Researcher: The target is a PAAR domain-containing protein from Pseudomonas: MLPLVRVGDSMSPFGGEVLEGHYEAFGQPVACVGDQARCELHGLTHIAEGTSVAIMDGKLVALHGHECDCGCTLVSSLAASFMVVAP

The starting minibinder is: QNEEPLLSILLRDDNGNDVFFEVFRVDKDTVKVIRTDADGTETEEEHEAGEDFSVEFYKEDGIIKPTVN

Folding the sequences together gives this model.
């Protein structure tokens, strides 16, 4: 099981920040495929991976470890109890 | 029997009220969605769902609702 990613969450390995999201989970909008992020090394980028299990506004929800177009990965700030289980 | 949810998420509606969704596998063809509203009210709905199901969240009159596909 992997936690979802929200606005304000970081990126690996160079750092960064998720900038765009949908709805509000635990106080921050949920990141989905196509949403904007800023990588400290690569600059502005978009989320490229998501789970097919959960969809918001027609977009796949992004999970911890999913990639952006720049090749960096998303890092969730959530505990395991706020998870989406990938098949 | 599996008591661990396939999905668990706390969302906030347009009125600022939290709503909690949990999705459990009932059998190979069925999932159940448990919704817990801010006032503690629980509702449960079963949906036909194969191995490759998805849950889409949408808003209706400011209220967040799930659809199982």
């Amino acid at each position: 099981m992997l936690p979802l990613v929200r606005v304000g969450d970081s990126m690996s390995p160079f750092g960064g920040e998720v900038l765009e999201g949908h709805y509000e989970a635990f106080g921050q909008p949920v990141a989905c495929v196509g949403d904007q992020a800023r990588c400290e090394l690569h600059g502005l980028t978009h989320i490229a991976e998501g789970t097919s299990v959960a969809i918001m506004d027609g977009k796949l929800v992004a999970l911890h470890g999913h990639e952006c177009d720049c090749g960096c990965t998303l890092v969730s700030s959530l505990a395991a109890s706020f998870m989406v289980v990938a098949p | 029997q599996n008591e661990e949810p396939l999905l668990s998420i706390l969302l906030r509606d347009d009125n600022g009220n939290d709503v909690f969704f949990e999705v459990f596998r009932v059998d190979k063809d069925t999932v159940k969605v448990i919704r817990t509203d801010a006032d503690g009210t629980e509702t449960e709905e079963e949906h036909e769902a194969g191995e490759d199901f998805s849950v889409e969240f949408y808003k209706e009159d400011g209220i967040i609702k799930p659809t199982v596909n």

Modeller: All structures and outcomes here are computed predictions, with no binding measurements behind them.

Researcher: What does Glu4Gly + Leu7Glu do in the binder's first strand?

Modeller: It ranks far worse, so the starting sequence remains the working design. Leu7 rests against target Ala54 and Val84, while Glu4 only grazes target Met1. The mutant cannot be placed reliably, plausibly because a charge suits that hydrophobic patch poorly, though glycine may also loosen the strand.

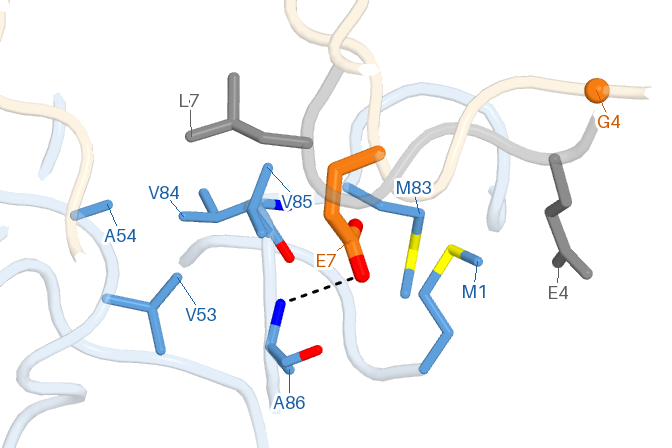
Glu4Gly + Leu7Glu, with old side chains gray, new ones orange, and target residues including Met1, Ala54 and Val84 blue. Each close-up shows one of several predicted models, with close polar atoms joined by dashes; the text counts only contacts that most of the models share.

Researcher: And Leu10Pro + Asn15Tyr, in that strand and the following loop?

Modeller: This ranks better and becomes the working design. Pro10 keeps leucine's contact with target Phe26 and adds Phe82, and binder Ile9 gains target Met56. Proline's ring may suit those aromatic faces. Position 15 makes no lasting contact either way, but its contribution cannot be separated.

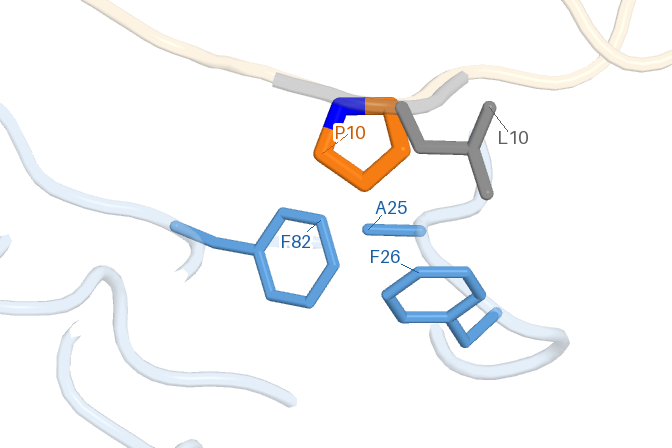
Leu10Pro beside target Ala25, Phe26 and Phe82.

Researcher: What about Ser8Trp + Ile9Tyr, midway along the first strand?

Modeller: By the model, it is far less likely to bind. Trp8 reaches target Phe82 but lacks serine's backbone hydrogen bond to Met83. Tyr9 keeps target Val84 but trades Leu4 and Met56 for Ala54. The large rings probably disturb the close fit between strands.

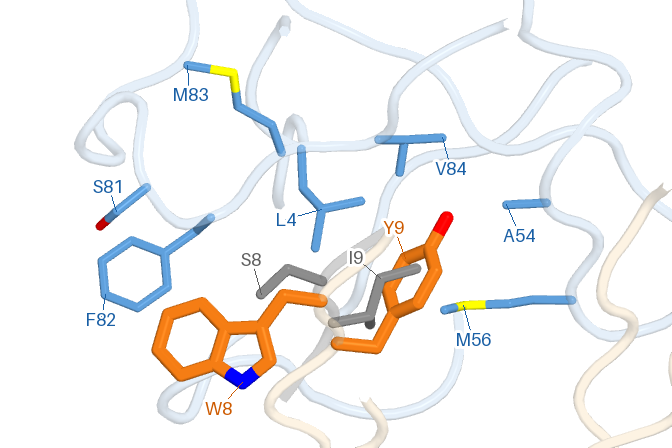
Ser8Trp + Ile9Tyr among target Ala54, Met56, Phe82, Met83 and Val84.

Researcher: How does Leu6Val + Pro10Leu + Lys59Arg fare, spanning the first and fifth strands?

Modeller: It ranks worse. Restoring Leu10 gives up target Phe82, and the backbone bond at position 6 moves from target Val85 to Ala86. Either could matter, as could binder Ile9 losing target Met56. Arg59 lies against target Tyr23 as lysine does.

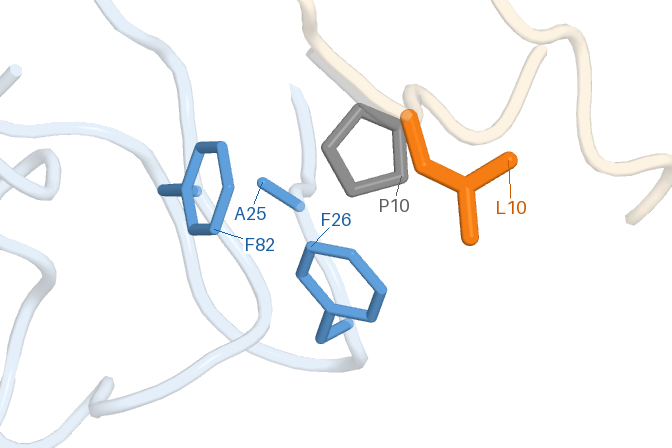
Pro10Leu with target Ala25, Phe26 and Phe82.

Researcher: And Leu7Met + Ser8Ala + Phe20Leu, in the first two strands?

Modeller: The ranking hardly moves, and the working design stays. Met7 keeps target Val53 and exchanges Ala54 for Val84, while Ala8 preserves the backbone bond to target Met83. Leu20 loses only a faint touch on target Phe82. These mild substitutions appear tolerated.

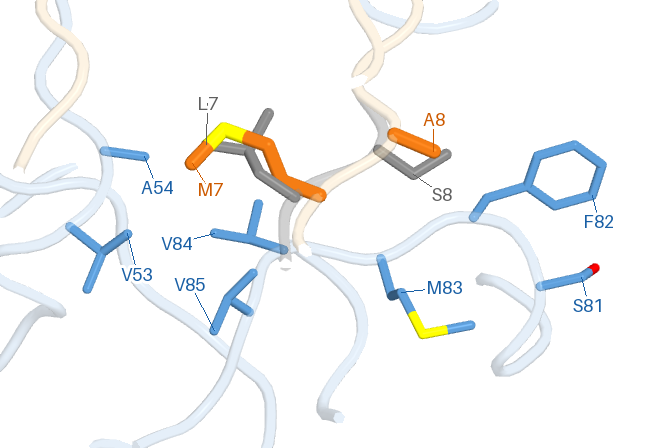
Leu7Met + Ser8Ala near target Val53, Ala54, Met83 and Val84.

Researcher: What if the fifth strand changes too, in Ser8Ala + Glu56Asp + Tyr58His?

Modeller: That also ranks about the same and is not kept. The backbone at position 8 bonds to target Val84 instead of Met83. Asp56 retains glutamate's charge and its contact with target Ile55, and His58, like tyrosine, only skims the target.

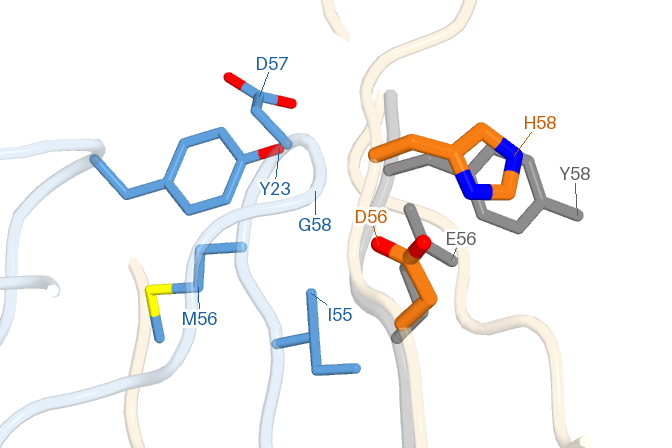
Glu56Asp + Tyr58His near target Tyr23, Ile55 and Asp57.

Researcher: What comes of Arg12Tyr + Glu56Phe + Lys59Trp, in the first and fifth strands?

Modeller: Predicted binding becomes far less likely. Originally, Arg12 shares a backbone bond with target Glu24, while Glu56 and Lys59 lean on target Ile55 and Tyr23. With aromatics replacing all three charges, no dependable pose emerges, so contacts cannot identify the cause.

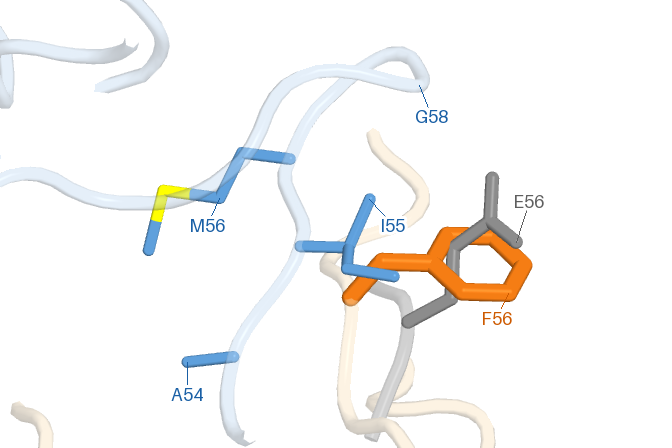
Glu56Phe, overlaid on the earlier design's pose, beside target Ala54, Ile55 and Met56.

Researcher: And Leu6Phe + Leu11Phe + Lys59Ile, in those same strands?

Modeller: This design ranks worse. Phe11 keeps target Met56 and adds Tyr23, which Ile59 also still touches. Phe6, however, loses the backbone bond to target Val85, suggesting that extra hydrophobic contact does not make up for weaker strand pairing.

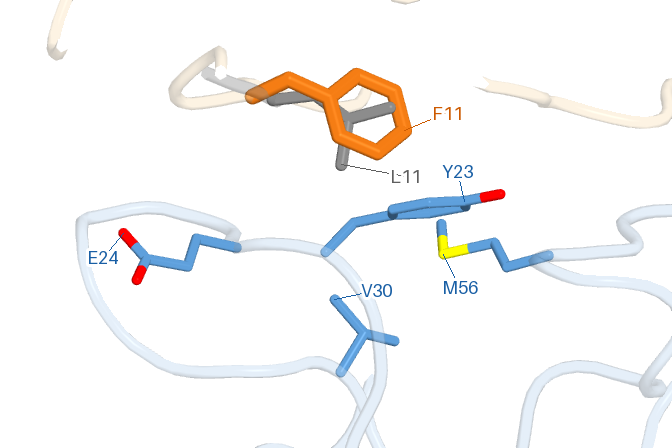
Leu11Phe among target Tyr23, Glu24, Val30 and Met56.

Researcher: How about Leu6His + Ser54Met + Glu56Tyr, again across both strands?

Modeller: The model finds it less likely to bind. His6 lacks the bond to target Val85. Position 54 leaves target Val53 for Ser52 and Ile55, and binder Phe53 also lets go of target Val53, while Tyr56 stays on Ile55. Either weakened region could be responsible.

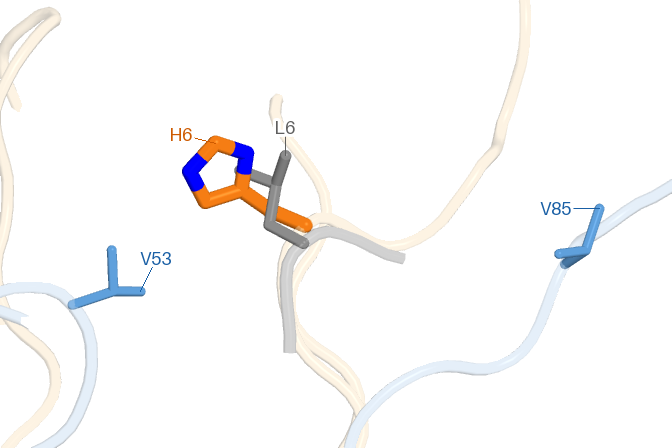
Leu6His near target Val53 and Val85.

Researcher: What does Pro5Leu + Leu7Met + Ser8Ala do within the first strand?

Modeller: It ranks better and is carried forward as the working design. Leu5 settles against target Met1, which proline only brushes. Met7 adds target Val84 to Val53 and Ala54, and Ala8 keeps its bond to target Met83. Those two mutations also appear in an earlier neutral design, which points toward Leu5 without isolating it.

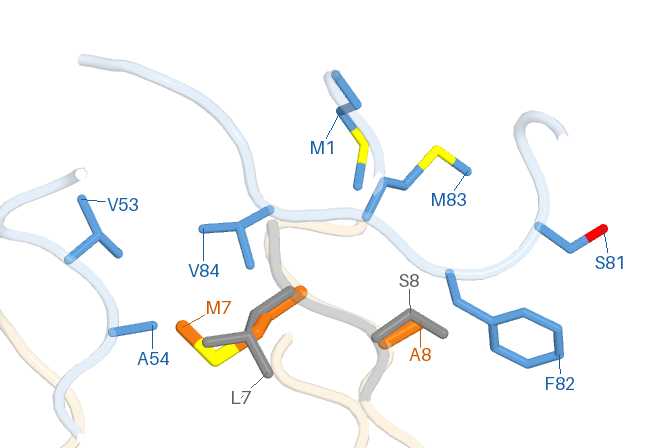
Leu7Met + Ser8Ala with target Met1, Val53, Ala54, Met83 and Val84.

Researcher: And Ala8Gly + Pro10Leu + Arg12Lys, further along?

Modeller: It ranks worse. Gly8 and Lys12 keep their backbone bonds to target Met83 and Glu24, but Leu10 again loses target Phe82, and some contacts elsewhere slip. This fits a preference for proline, although glycine's flexibility could also cost something.

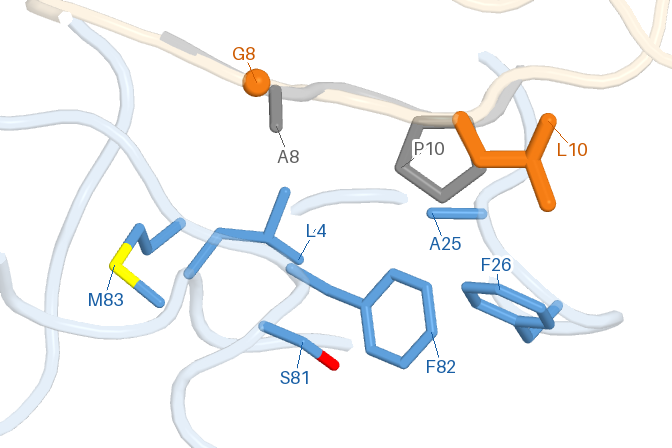
Ala8Gly + Pro10Leu near target Phe26, Phe82 and Met83.

Researcher: What about Phe20Leu + Glu48Pro + Tyr58His, in the second, fourth and fifth strands?

Modeller: It comes out roughly level, leaving the working design in place. Leu20 drops target Phe82, His58 loses a backbone hydrogen bond to target Tyr23, and position 48 has no stable contact before or after. The lost contacts seem dispensable here.

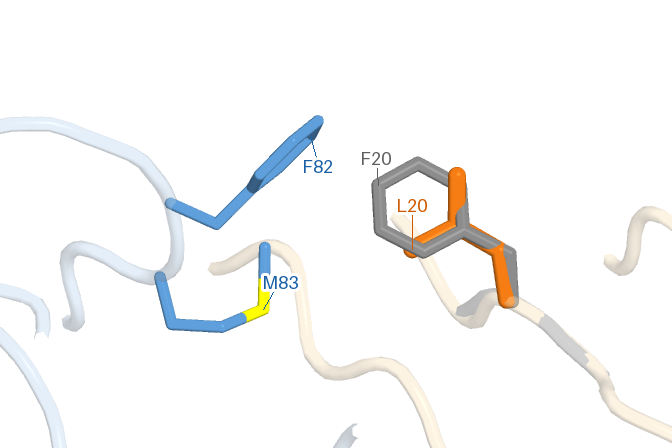
Phe20Leu beside target Phe82 and Met83.

Researcher: And Phe20Tyr + Phe53Tyr + Tyr58Asp, which includes the loop before the fifth strand?

Modeller: By the model, this is more likely to bind, and it becomes the working design. The contacts do not explain why. Tyr53 sits on target Val53 as phenylalanine does, Tyr20 leaves target Phe82 and merely grazes Ser81, and Asp58 loses the bond to target Tyr23. Greater polarity might suit these positions.

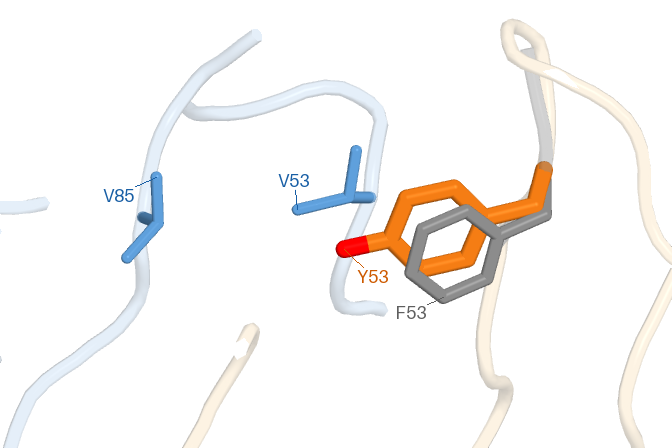
Phe53Tyr beside target Val53 and Val85.

Researcher: How does Met7Trp + Ala8Val + Glu56Asp do, back in the first and fifth strands?

Modeller: It ranks far worse. Trp7 keeps target Val53 but trades Val84 for Ala54 and Val85. Val8 loses the backbone bond to target Met83, and binder Leu5 leaves target Met1, so added bulk probably unseats the strand. Asp56 keeps target Ile55, but binder Asp58 now approaches target Asp57, which may repel it.

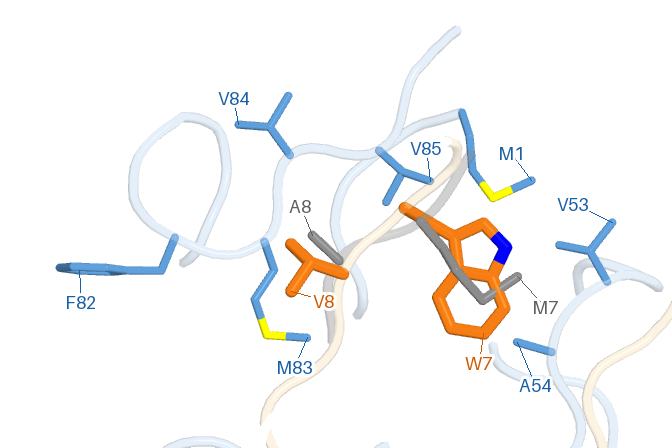
Met7Trp + Ala8Val among target Val53, Ala54, Met83, Val84 and Val85.

Researcher: What happens with Ile9Arg + Glu56Lys + Lys59Arg in those strands?

Modeller: Binding is predicted to be far less likely. Beforehand, these positions touch target Met56 and Val84, Ile55, and Tyr23, respectively; afterward, the binder has no trustworthy placement. Burying arginine in isoleucine's hydrophobic site is a plausible cause, though the charge reversal at 56 may contribute.

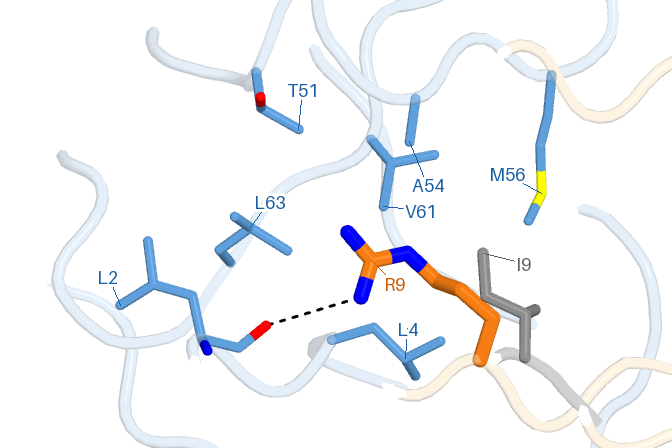
Ile9Arg among target Leu4, Ala54, Met56 and Leu63.

Researcher: And Ala8Val + Phe57His + Asp58Asn, also in the first and fifth strands?

Modeller: This ranks far worse, and the binder shifts position. Phe57 lies against target Met56 and makes backbone hydrogen bonds to target Tyr23 and Ile55, whereas neither His57 nor Asn58 holds a contact. Val8 again loses its bond to target Met83, so both strands appear compromised.

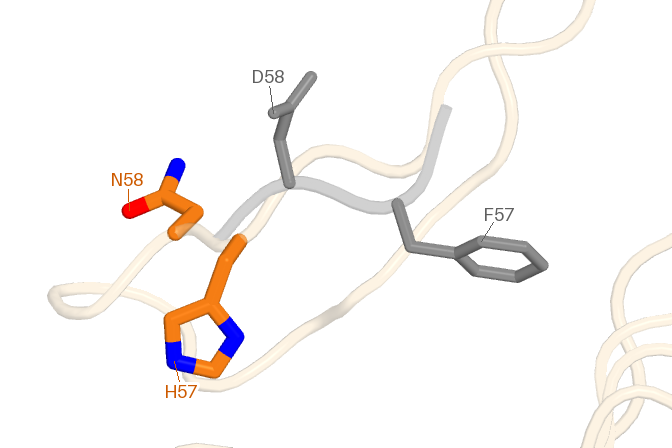
Phe57His + Asp58Asn, with the old binder overlaid on the new pose and no target residue near enough to draw.

Researcher: What about Leu6Ser + Leu11Pro, toward opposite ends of the first strand?

Modeller: The model ranks it far worse. The backbone bond at position 6 slips from target Val85 to Ala86. Pro11 abandons leucine's contacts with target Tyr23 and Met56 and only brushes Glu24. Proline also restricts the backbone and cannot donate a hydrogen bond, which position 11 may tolerate less well than position 10.

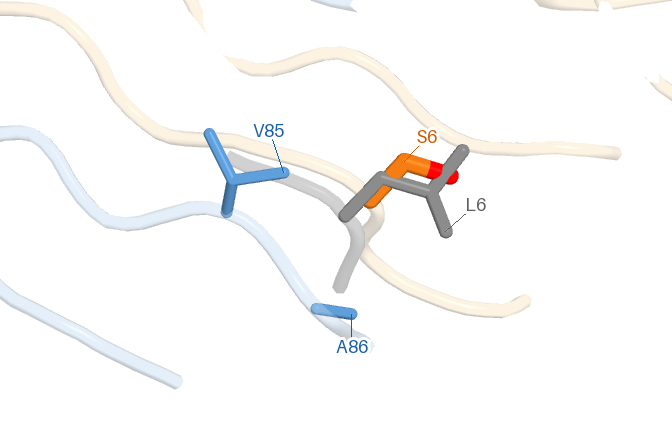
Leu6Ser beside target Val85 and Ala86.

Researcher: Which design is best overall?

Modeller: The one carrying Pro5Leu + Leu7Met + Ser8Ala + Leu10Pro + Asn15Tyr + Phe20Tyr + Phe53Tyr + Tyr58Asp. It ranks far better than the start, and its interface is confidently predicted. Its sequence is: QNEELLMAIPLRDDYGNDVYFEVFRVDKDTVKVIRTDADGTETEEEHEAGEDYSVEFDKEDGIIKPTVN

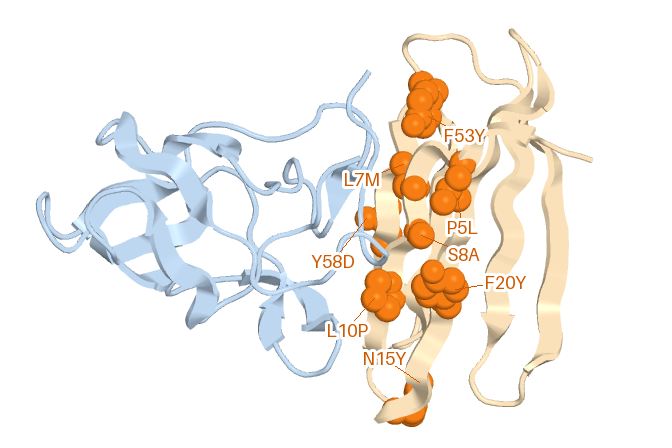
The whole final complex, with the target pale blue, the binder pale orange and side chains that differ from the start as orange spheres.

Researcher: What does this target want from a binder?

Modeller: The predictions favor two strands that pair with its backbone. In the first, binder Leu6, Ala8 and Arg12 bond to target Val85, Met83 and Glu24. In the fifth, binder Val55 and Phe57 bond along target Val53 and Ile55.

Around those bonds, they favor medium-sized hydrophobic side chains at binder positions 5, 7, 9 and 11, covering target Met1, Val53, Val84, Met56 and Tyr23. They also favor leucine at 6, a small residue such as alanine at 8, proline at 10 against target Phe26, an aromatic at 53, and phenylalanine at 57 against target Met56. Binder Glu56 and Lys59 can stay charged.

They disfavor charge at 7 or 9, bulky rings at 7 through 9, valine at 8, proline at 11 and histidine at 57. Because the mutations come in groups, each preference is an inference, but the recurring pattern favors side chains that cover the hydrophobic surface while leaving the strand pairing intact.